The target is a DUF2750 domain-containing protein from Bacillales.

Target sequence: MKLIKQFILKRPAEKRLTYFYAMVVTDEQVWLLRDKNNGDLLLLEDEGEYHFLLPVWPSRSFAEIEAAKIDHNSYEAFNVPLTTFLDDILVDIENDRGIAVIFPNGKDSNIQSRDEIKEMIRNL

Starting nanobody, numbered sequentially along its chain: QGQLVESGGGLVQPGGSLRLSCADAGSTDSLTAMAWYRQAPGKERELVARIGFLGSARYADFVKGRFTISRDNAKSTLYLQMNSLKPEDTAMYYCARKDLFTGDANTYWGQGTRVTVSA

Modelled complex:
């Protein structure tokens, strides 16, 4: 793994969130994980107020790093257009009492609603 | 391009019921969203009901519990049960499928089935 990726991964969740927004606005893509065999999205349990968490990453390589930590052969990274993420995926996720968790690194992360993400993108 | 074929439309009196069907001949059944839209003459197409790719249903506010969307995966068929129909429900009803895993979020539409609610 390159030193630059390790540096970004070690930053606080707030800094990784800023990096995420910069990347997804530029690339207009969001990276997710799915089960290789059946295509189901990776969702994480939440012991708090949400039914589940949808983890997302700014690039394939960051998503793959996290996939390898879970089980190196079960999940694959894939991308969706930013508009699909906001207008379809997050709408369905929040309808089922889920929420996005942005750029998790195994230690901390930020939860962001669809509306929060749209507001932040508008202000860039 | 997917092949969506709607059926079940017709003429019905106010207060009546119809069940619309949408056969999805060209689909894979993995994480897709499916929906019913409608369009009255001179109006924009509007969402009626959606089953998200996680399987939960969502309805437009005007539905107010009168319609139920459902999906039979074994038959590759989407349904809309329409009860307590009102004249304002008169429209062409379209089935739509959105495939989110094809790189672009393509939307496939059926040809529509006509619903007329009139005394």
């Amino acid at each position: 793994m390159k030193l630059i990726k390790q540096f970004i991964l070690k930053r606080p969740a707030e800094k990784r969130l800023t990096y995420f927004y910069a990347m997804v606005v530029t690339d207009e893509q969001v990276w997710l994980l799915r089960d290789k065999n059946n295509g189901d999205l990776l969702l994480l349990e939440d012991e708090g107020e949400y039914h589940f968490l949808l983890p997302v990453w700014p690039s394939r390589s960051f998503a793959e790093i996290e996939a390898a930590k879970i089980d190196h052969n079960s999940y694959e990274a894939f991308n969706v257009p930013l508009t699909t993420f906001l207008d379809d995926i997050l709408v369905d996720i929040e309808n089922d009492r889920g929420i996005a968790v942005i750029f998790p690194n195994g230690k901390d992360s930020n939860i962001q609603s669809r509306d929060e993400i749209k507001e932040m993108i508008r202000n860039l | 391009q997917g092949q969506l074929v709607e059926s079940g439309g017709g003429l019905v009196q106010p207060g009546g019921s119809l069940r619309l069907s949408c056969a999805d001949a060209g689909s894979t059944d993995s994480l897709t969203a499916m929906a019913w839209y409608r369009q009255a003459p001179g109006k924009e197409r509007e969402l009626v009901a959606r089953i998200g790719f996680l399987g939960s249903a969502r309805y437009a506010d005007f539905v107010k519990g009168r319609f139920t969307i459902s999906r039979d995966n074994a038959k590759s068929t989407l349904y809309l049960q329409m009860n307590s129909l009102k004249p304002e429900d008169t429209a062409m009803y379209y089935c739509a499928r959105k495939d989110l895993f094809t790189g672009d979020a393509n939307t496939y539409w059926g040809q529509g089935t006509r619903v007329t609610v009139s005394a």

All structures and binding changes described here are computed predictions, not experimental observations.

How does binding shift, if at all, when the binder's Ser56, in CDR2, becomes Lys? Predicted binding shifts downward. Ser56 forms a hydrogen bond with the target's Asp96, whereas the lysine candidate has no reliable bound structure. A positive charge near an aspartate sounds attractive, but lysine may be too long to replace a short hydroxyl contact. The starting nanobody remains the parent sequence, the best so far, on which the next mutation is made.

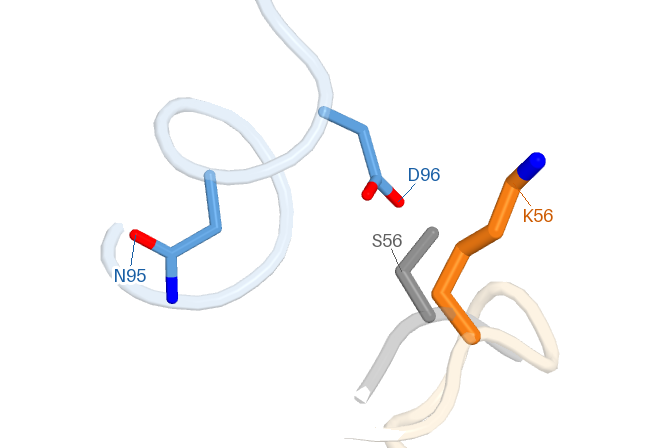
Ser56 to Lys near the target's Asn95 and Asp96, with the old side chain gray, the new one orange and target residues blue. In every panel, a dashed line is a polar contact in that particular model; the description keeps to bonds found in a majority of the models.

Where does Leu54 to Tyr, also in CDR2, stand relative to the parent sequence? It falls behind in predicted binding and is dropped. Leucine rests against the target's Phe52, Ile93 and Asp96, while the tyrosine candidate cannot be placed with confidence. A broad, rigid ring may fit this spot less well than an aliphatic chain.

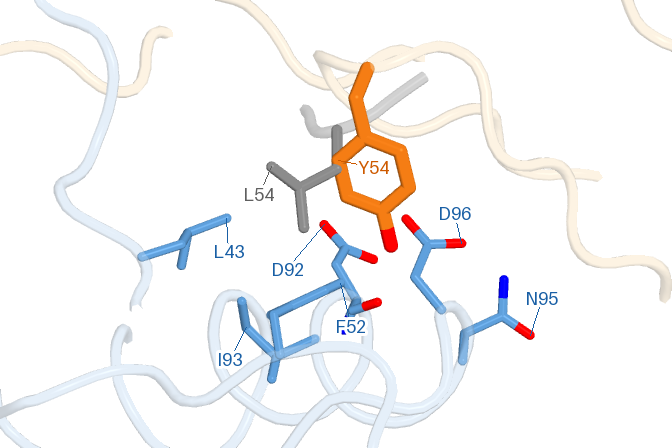
Leu54 to Tyr, overlaid on the parent's pose, with the target's Phe52, Ile93 and Asp96.

Does Arg58 to Phe, in CDR2, reduce the binder's hold on the target? No, the modelled hold is about the same, and the parent sequence stays. Both side chains lie against the target's Asn95, which suggests that this contact does not need a positive charge.

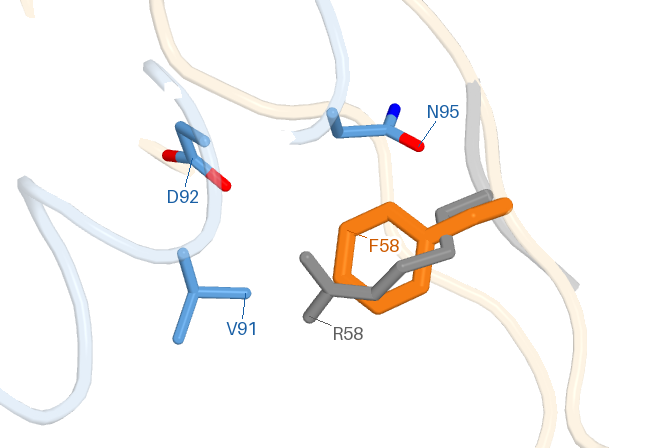
Arg58 to Phe beside the target's Val91, Asp92 and Asn95.

What does Arg50 to Lys, in CDR2, do to binding strength? Predicted strength decreases, so arginine stays. Arg50 makes salt bridges with Asp88 and Asp92 on a target helix, and with lysine the bound arrangement becomes uncertain. Since the charge is preserved, arginine's reach and forked hydrogen-bonding tip probably matter.

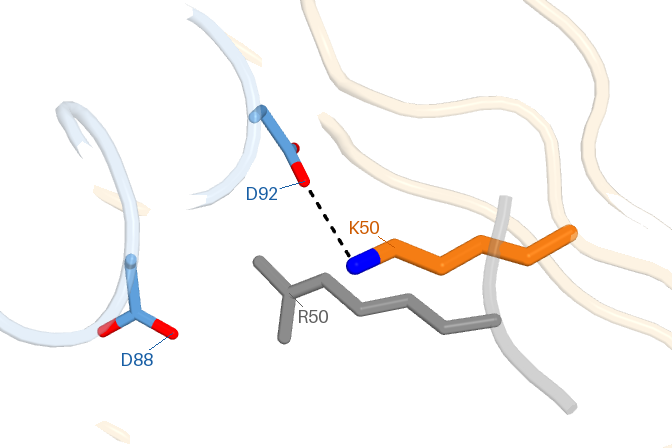
Arg50 to Lys with the target's Asp88 and Asp92.

Which way, if any, does binding move with Ala57 to Thr in CDR2? It is predicted to move down, and alanine is retained. Ala57 only grazes the target's Asn95, and the threonine candidate yields no dependable complex. So faint a contact does not explain the loss.

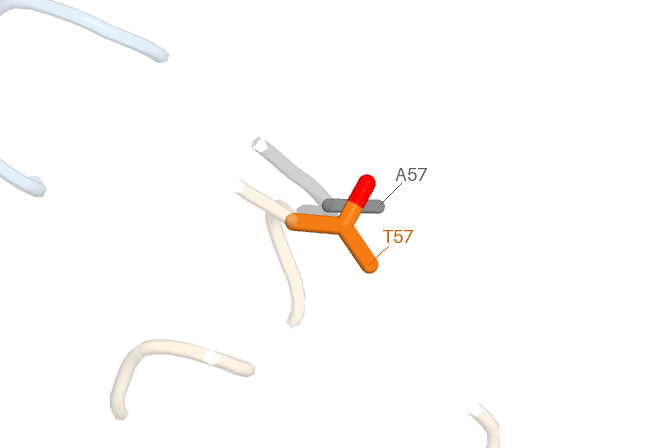
Ala57 to Thr, with no target residue close enough to be drawn.

How does Arg50 to His compare with the parent sequence? Its computed binding is weaker, and it is set aside. No trustworthy bound structure replaces the one in which arginine pairs with the target's Asp88 and Asp92. Histidine is shorter and mostly uncharged at neutral pH, so it is probably a poor partner for these acids.

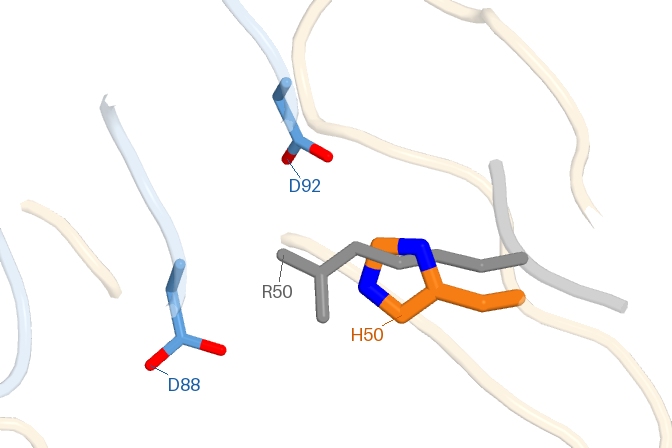
Arg50 to His with the target's Asp88 and Asp92.

Does Phe53 to Asn, in CDR2, loosen the binder's grip? Yes, the predicted grip is looser, so phenylalanine remains. Phe53 packs against the target's Leu41, Ile89 and Asp92, and makes a backbone hydrogen bond to that aspartate. With asparagine, the binder's placement is unclear. A small polar amide likely cannot cover the hydrophobic surface that the ring does.

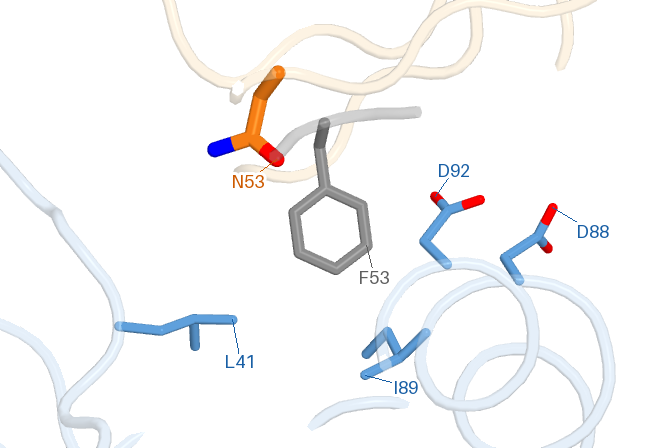
Phe53 to Asn, overlaid on the parent's pose, with the target's Leu41, Asp88, Ile89 and Asp92.

What is the impact of Asp29 to Phe, in CDR1? Binding strength is predicted to decrease, and the mutation is dropped. Asp29 has no consistent contact with the target in this parent sequence, and the candidate gives no reliable complex, so the contacts offer no explanation.

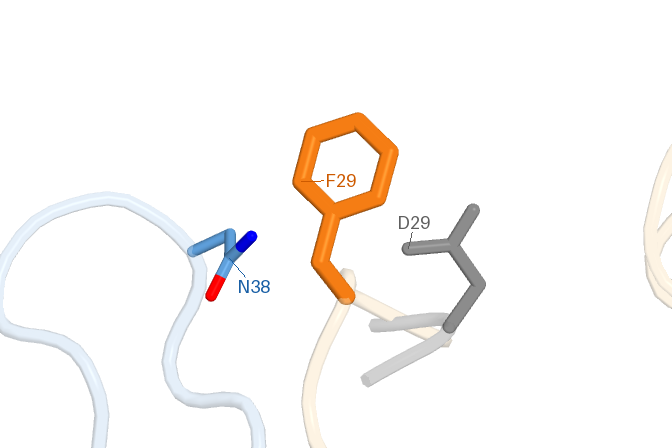
Asp29 to Phe near the target's Asn38.

How does binding shift, if at all, with Arg50 to Ser? The predicted shift is downward, leaving the parent sequence unchanged. Serine lacks the charge and length that let arginine bridge the target's Asp88 and Asp92, and the candidate's position on the target is uncertain. Taken with lysine and histidine, this suggests that the starting interface needs both arginine's charge and its shape.

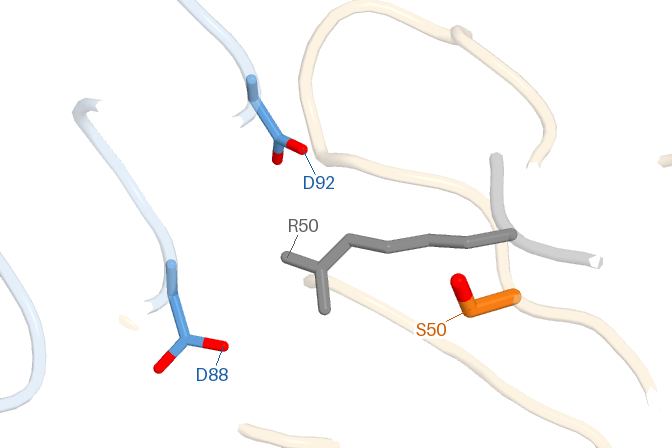
Arg50 to Ser with the target's Asp88 and Asp92.

Where does Leu54 to Arg stand against the parent sequence? It comes out ahead in predicted binding and becomes the new parent. Arginine keeps leucine's packing against the target's Phe52 and Asp96, leans on Asp92 in place of Ile93, and adds a salt bridge to Asp96. Meanwhile, the binder's Ser56 loses its hydrogen bond to that same aspartate. Unlike tyrosine, arginine offers a flexible stem for packing and a positive tip for the acidic helix, which plausibly makes the trade worthwhile.

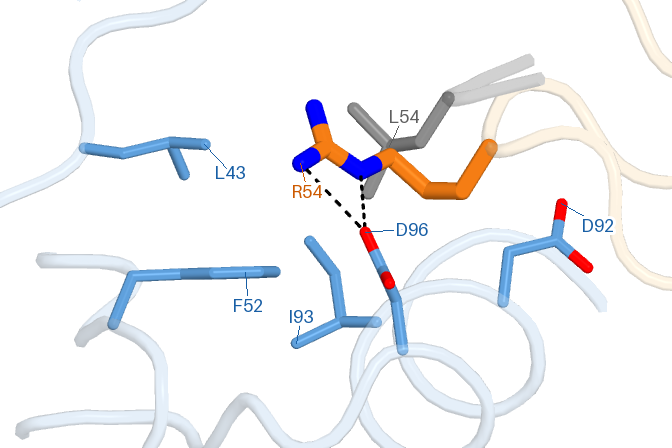
Leu54 to Arg among the target's Leu43, Phe52, Asp92, Ile93 and Asp96.

Does Gly103 to Leu, in CDR3, weaken the hold? No, the computed hold is essentially unaffected, and the mutation is not carried forward. Glycine only brushes the target's Asn79 and Pro81, while leucine settles against both and against Val80. Added contact does not necessarily improve a design.

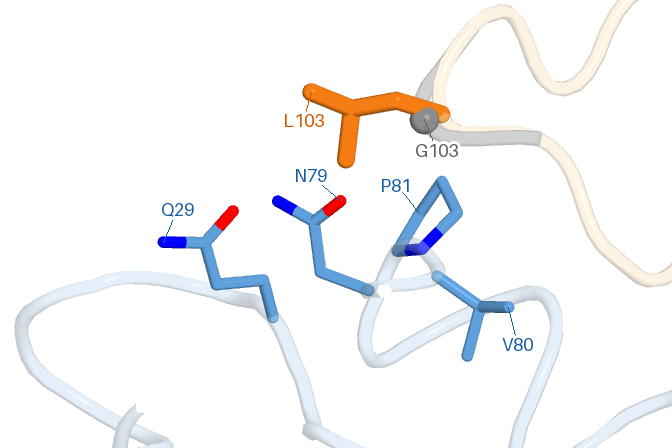
Gly103 to Leu beside the target's Gln29, Asn79, Val80 and Pro81.

What effect does Ala33 to Val, in CDR1, have on binding strength? Predicted strength increases, and Val33 joins Arg54 in the parent sequence. Alanine makes no lasting contact, but valine reaches the target's Asp88.

Elsewhere, the binder's Asp29 gains a salt bridge to the target's Arg34, and its Leu31 and Arg54 gain packing against the target's Phe78 and Ile93, respectively. In exchange, the binder's Lys98, Leu100 and Phe101 lose their respective packing against the target's Asp88, Thr84 and Leu41. Valine may fill a small gap and reseat the loops, so the benefit need not come from its own contact alone.

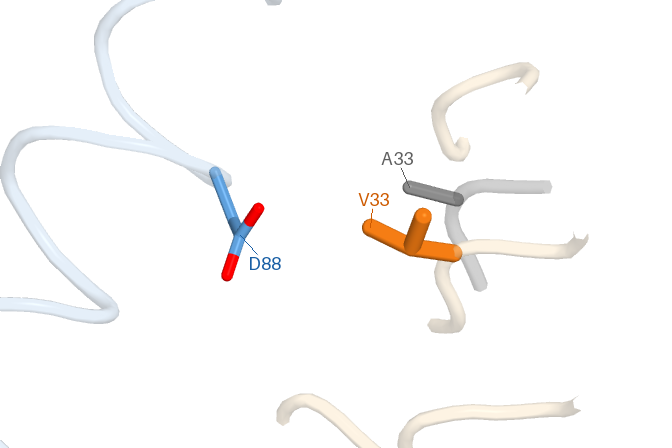
Ala33 to Val with the target's Asp88.

Does binding move either way with Arg58 to Lys? Its predicted level hardly moves, so arginine stays. In this parent sequence Arg58 only skims the target's Val91, and lysine does the same. The binder's Ser56 gains a backbone hydrogen bond to the target's Asp92 without evident benefit. As with phenylalanine earlier, position 58 appears tolerant.

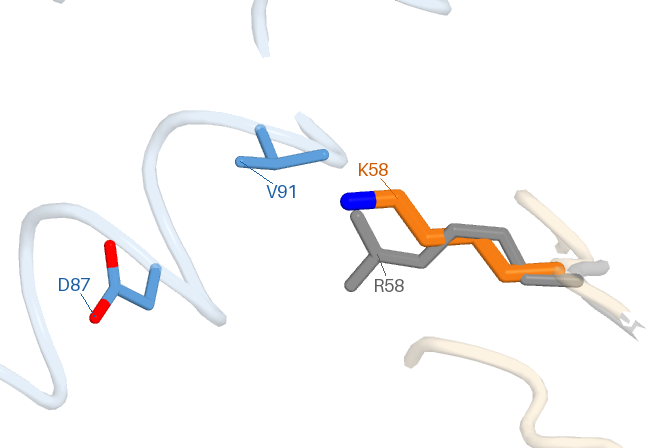
Arg58 to Lys near the target's Asp87 and Val91.

Where does Thr102 to Gly, in CDR3, place the binder relative to the parent sequence? It is ahead in modelled binding, and Gly102 is carried forward. Threonine lightly touches the target's Asn79, Val80 and Pro81, and glycine keeps only the faint contact with Asn79. However, the binder's Ala105 now rests on the target's Thr84. Removing the side chain may give the loop the room or flexibility to sit better along the target's strand.

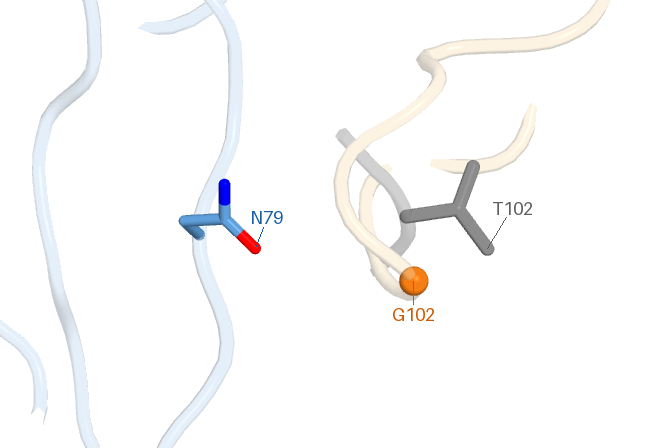
Thr102 to Gly beside the target's Asn79.

Does Gly103 to Pro reduce how well the binder holds on? No, the predicted hold becomes firmer, and Pro103 enters the parent sequence. Before this mutation, Gly103 has come to share a backbone-to-backbone hydrogen bond with the target's Asn79. Proline instead makes a backbone hydrogen bond to the target's Gln29. Its ring may steady the loop in a suitable shape, as glycine and leucine would not, although leucine was tried in a different parent.

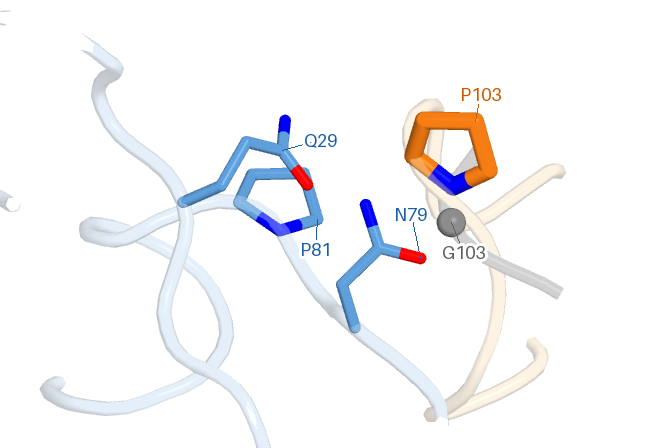
Gly103 to Pro with the target's Gln29, Asn79 and Pro81.

What does Gly102 to Glu do to binding strength? Predicted strength decreases sharply, and glycine is kept. With proline next to it, Gly102 is now the residue whose backbone bonds to that of the target's Asn79. Glutamate loses this bond and merely grazes the target's Asn79, Val80 and Pro81. The binder's Ala105 also comes off the target's Pro81 and Thr84, and new packing between the binder's Phe101 and the target's Arg34 does not compensate. Since threonine also trails glycine, a side chain here probably hinders the close approach of the backbones.

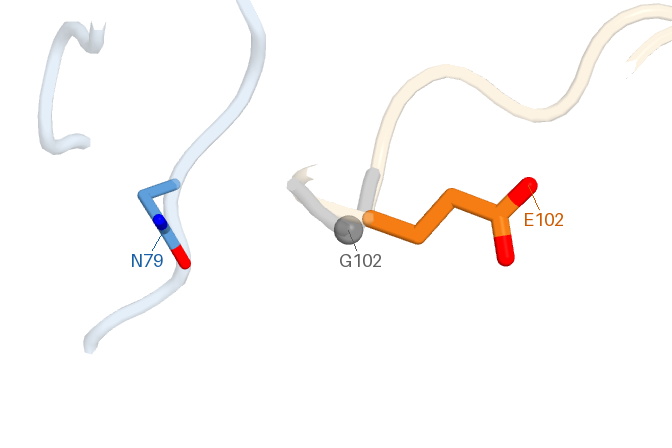
Gly102 to Glu beside the target's Asn79.

How does binding shift, if at all, with Phe53 to Pro? It is predicted to shift far downward, so the parent sequence stands. Phe53 now nestles against the target's Leu41, Ile89, Asp92 and Ile93 and retains its backbone hydrogen bond to Asp92. The proline candidate has no convincing bound arrangement. Like asparagine, proline removes the large aromatic surface, and it may also distort the backbone that makes the bond.

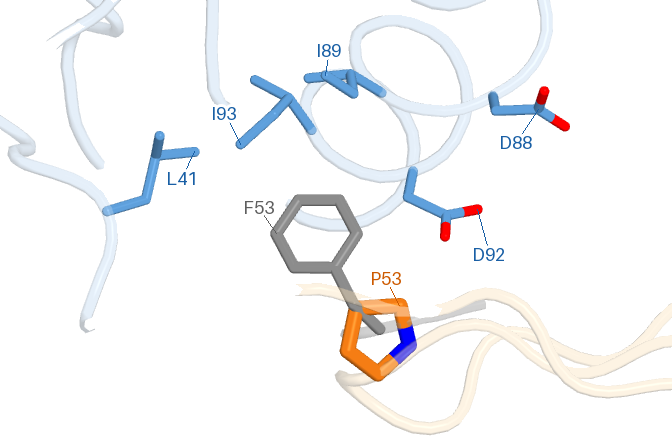
Phe53 to Pro, overlaid on the parent's pose, with the target's Leu41, Ile89, Asp92 and Ile93.

Where does Leu31 to Trp, in CDR1, stand relative to the parent sequence? It is far behind in predicted binding and is not kept. Leucine fits against the target's Arg34 and Phe78, whereas the tryptophan candidate cannot be reliably positioned. Its double ring is probably too bulky for this space.

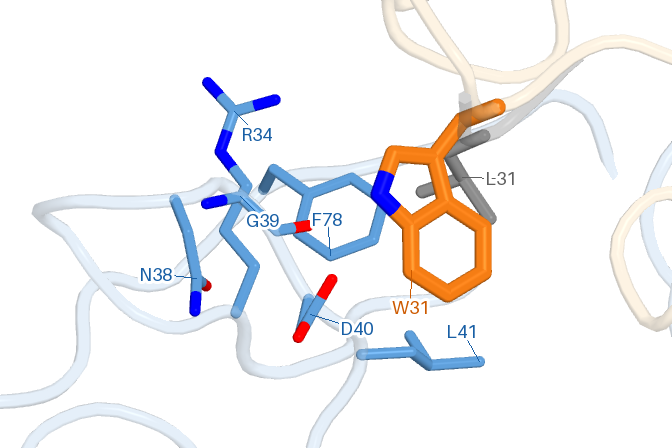
Leu31 to Trp near the target's Arg34, Asn38, Leu41 and Phe78.

The best design overall combines Ala33 to Val, Leu54 to Arg, Thr102 to Gly and Gly103 to Pro. It is predicted to bind far better than the starting nanobody, and its interface is modelled with confidence.

Final sequence: QGQLVESGGGLVQPGGSLRLSCADAGSTDSLTVMAWYRQAPGKERELVARIGFRGSARYADFVKGRFTISRDNAKSTLYLQMNSLKPEDTAMYYCARKDLFGPDANTYWGQGTRVTVSA

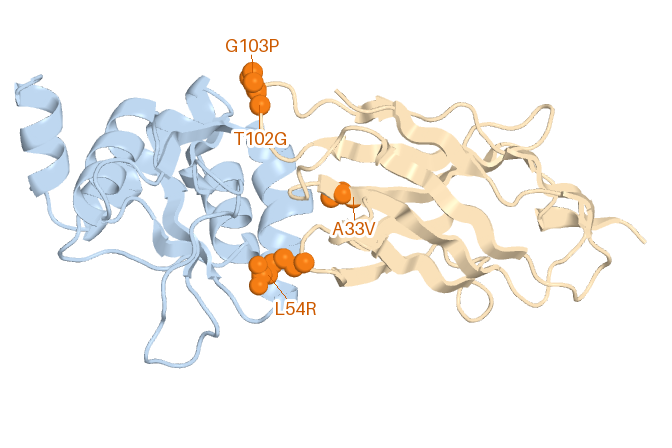
The whole final complex, with the target pale blue, the binder pale orange and the side chains that differ from the start as orange spheres.

What, then, does this target want from a binder? Along its acidic helix, the predictions favor positive charge combined with hydrophobic packing. The binder's Arg54 pairs with the target's Asp96, and its Lys98 with the target's Asp88, against which the binder's aliphatic Val33 and Leu100 also pack. Binder position 53 favors a large hydrophobic ring to cover the target's Leu41, Ile89 and Ile93. In the starting design, arginine outperforms every replacement tried at position 50, although its salt bridges are not among the final contacts.

Along the target's strands, the predictions favor a close fit. The binder's acidic Asp29 pairs with the target's Arg34, while the binder's hydrophobic Leu31 and Phe101 meet the target's Phe78. In CDR3, Gly102 and Pro103 offer backbone hydrogen bonds to the target's Asn79 and Gln29, and the binder's small Ala105 lies on the target's Pro81 and Thr84.

The predictions argue against bulky aromatics at binder positions 29, 31 and 54, asparagine or proline at 53, lysine at 56, threonine at 57, and threonine or glutamate at 102. Position 58 accepts phenylalanine or lysine, but neither brings a predicted gain.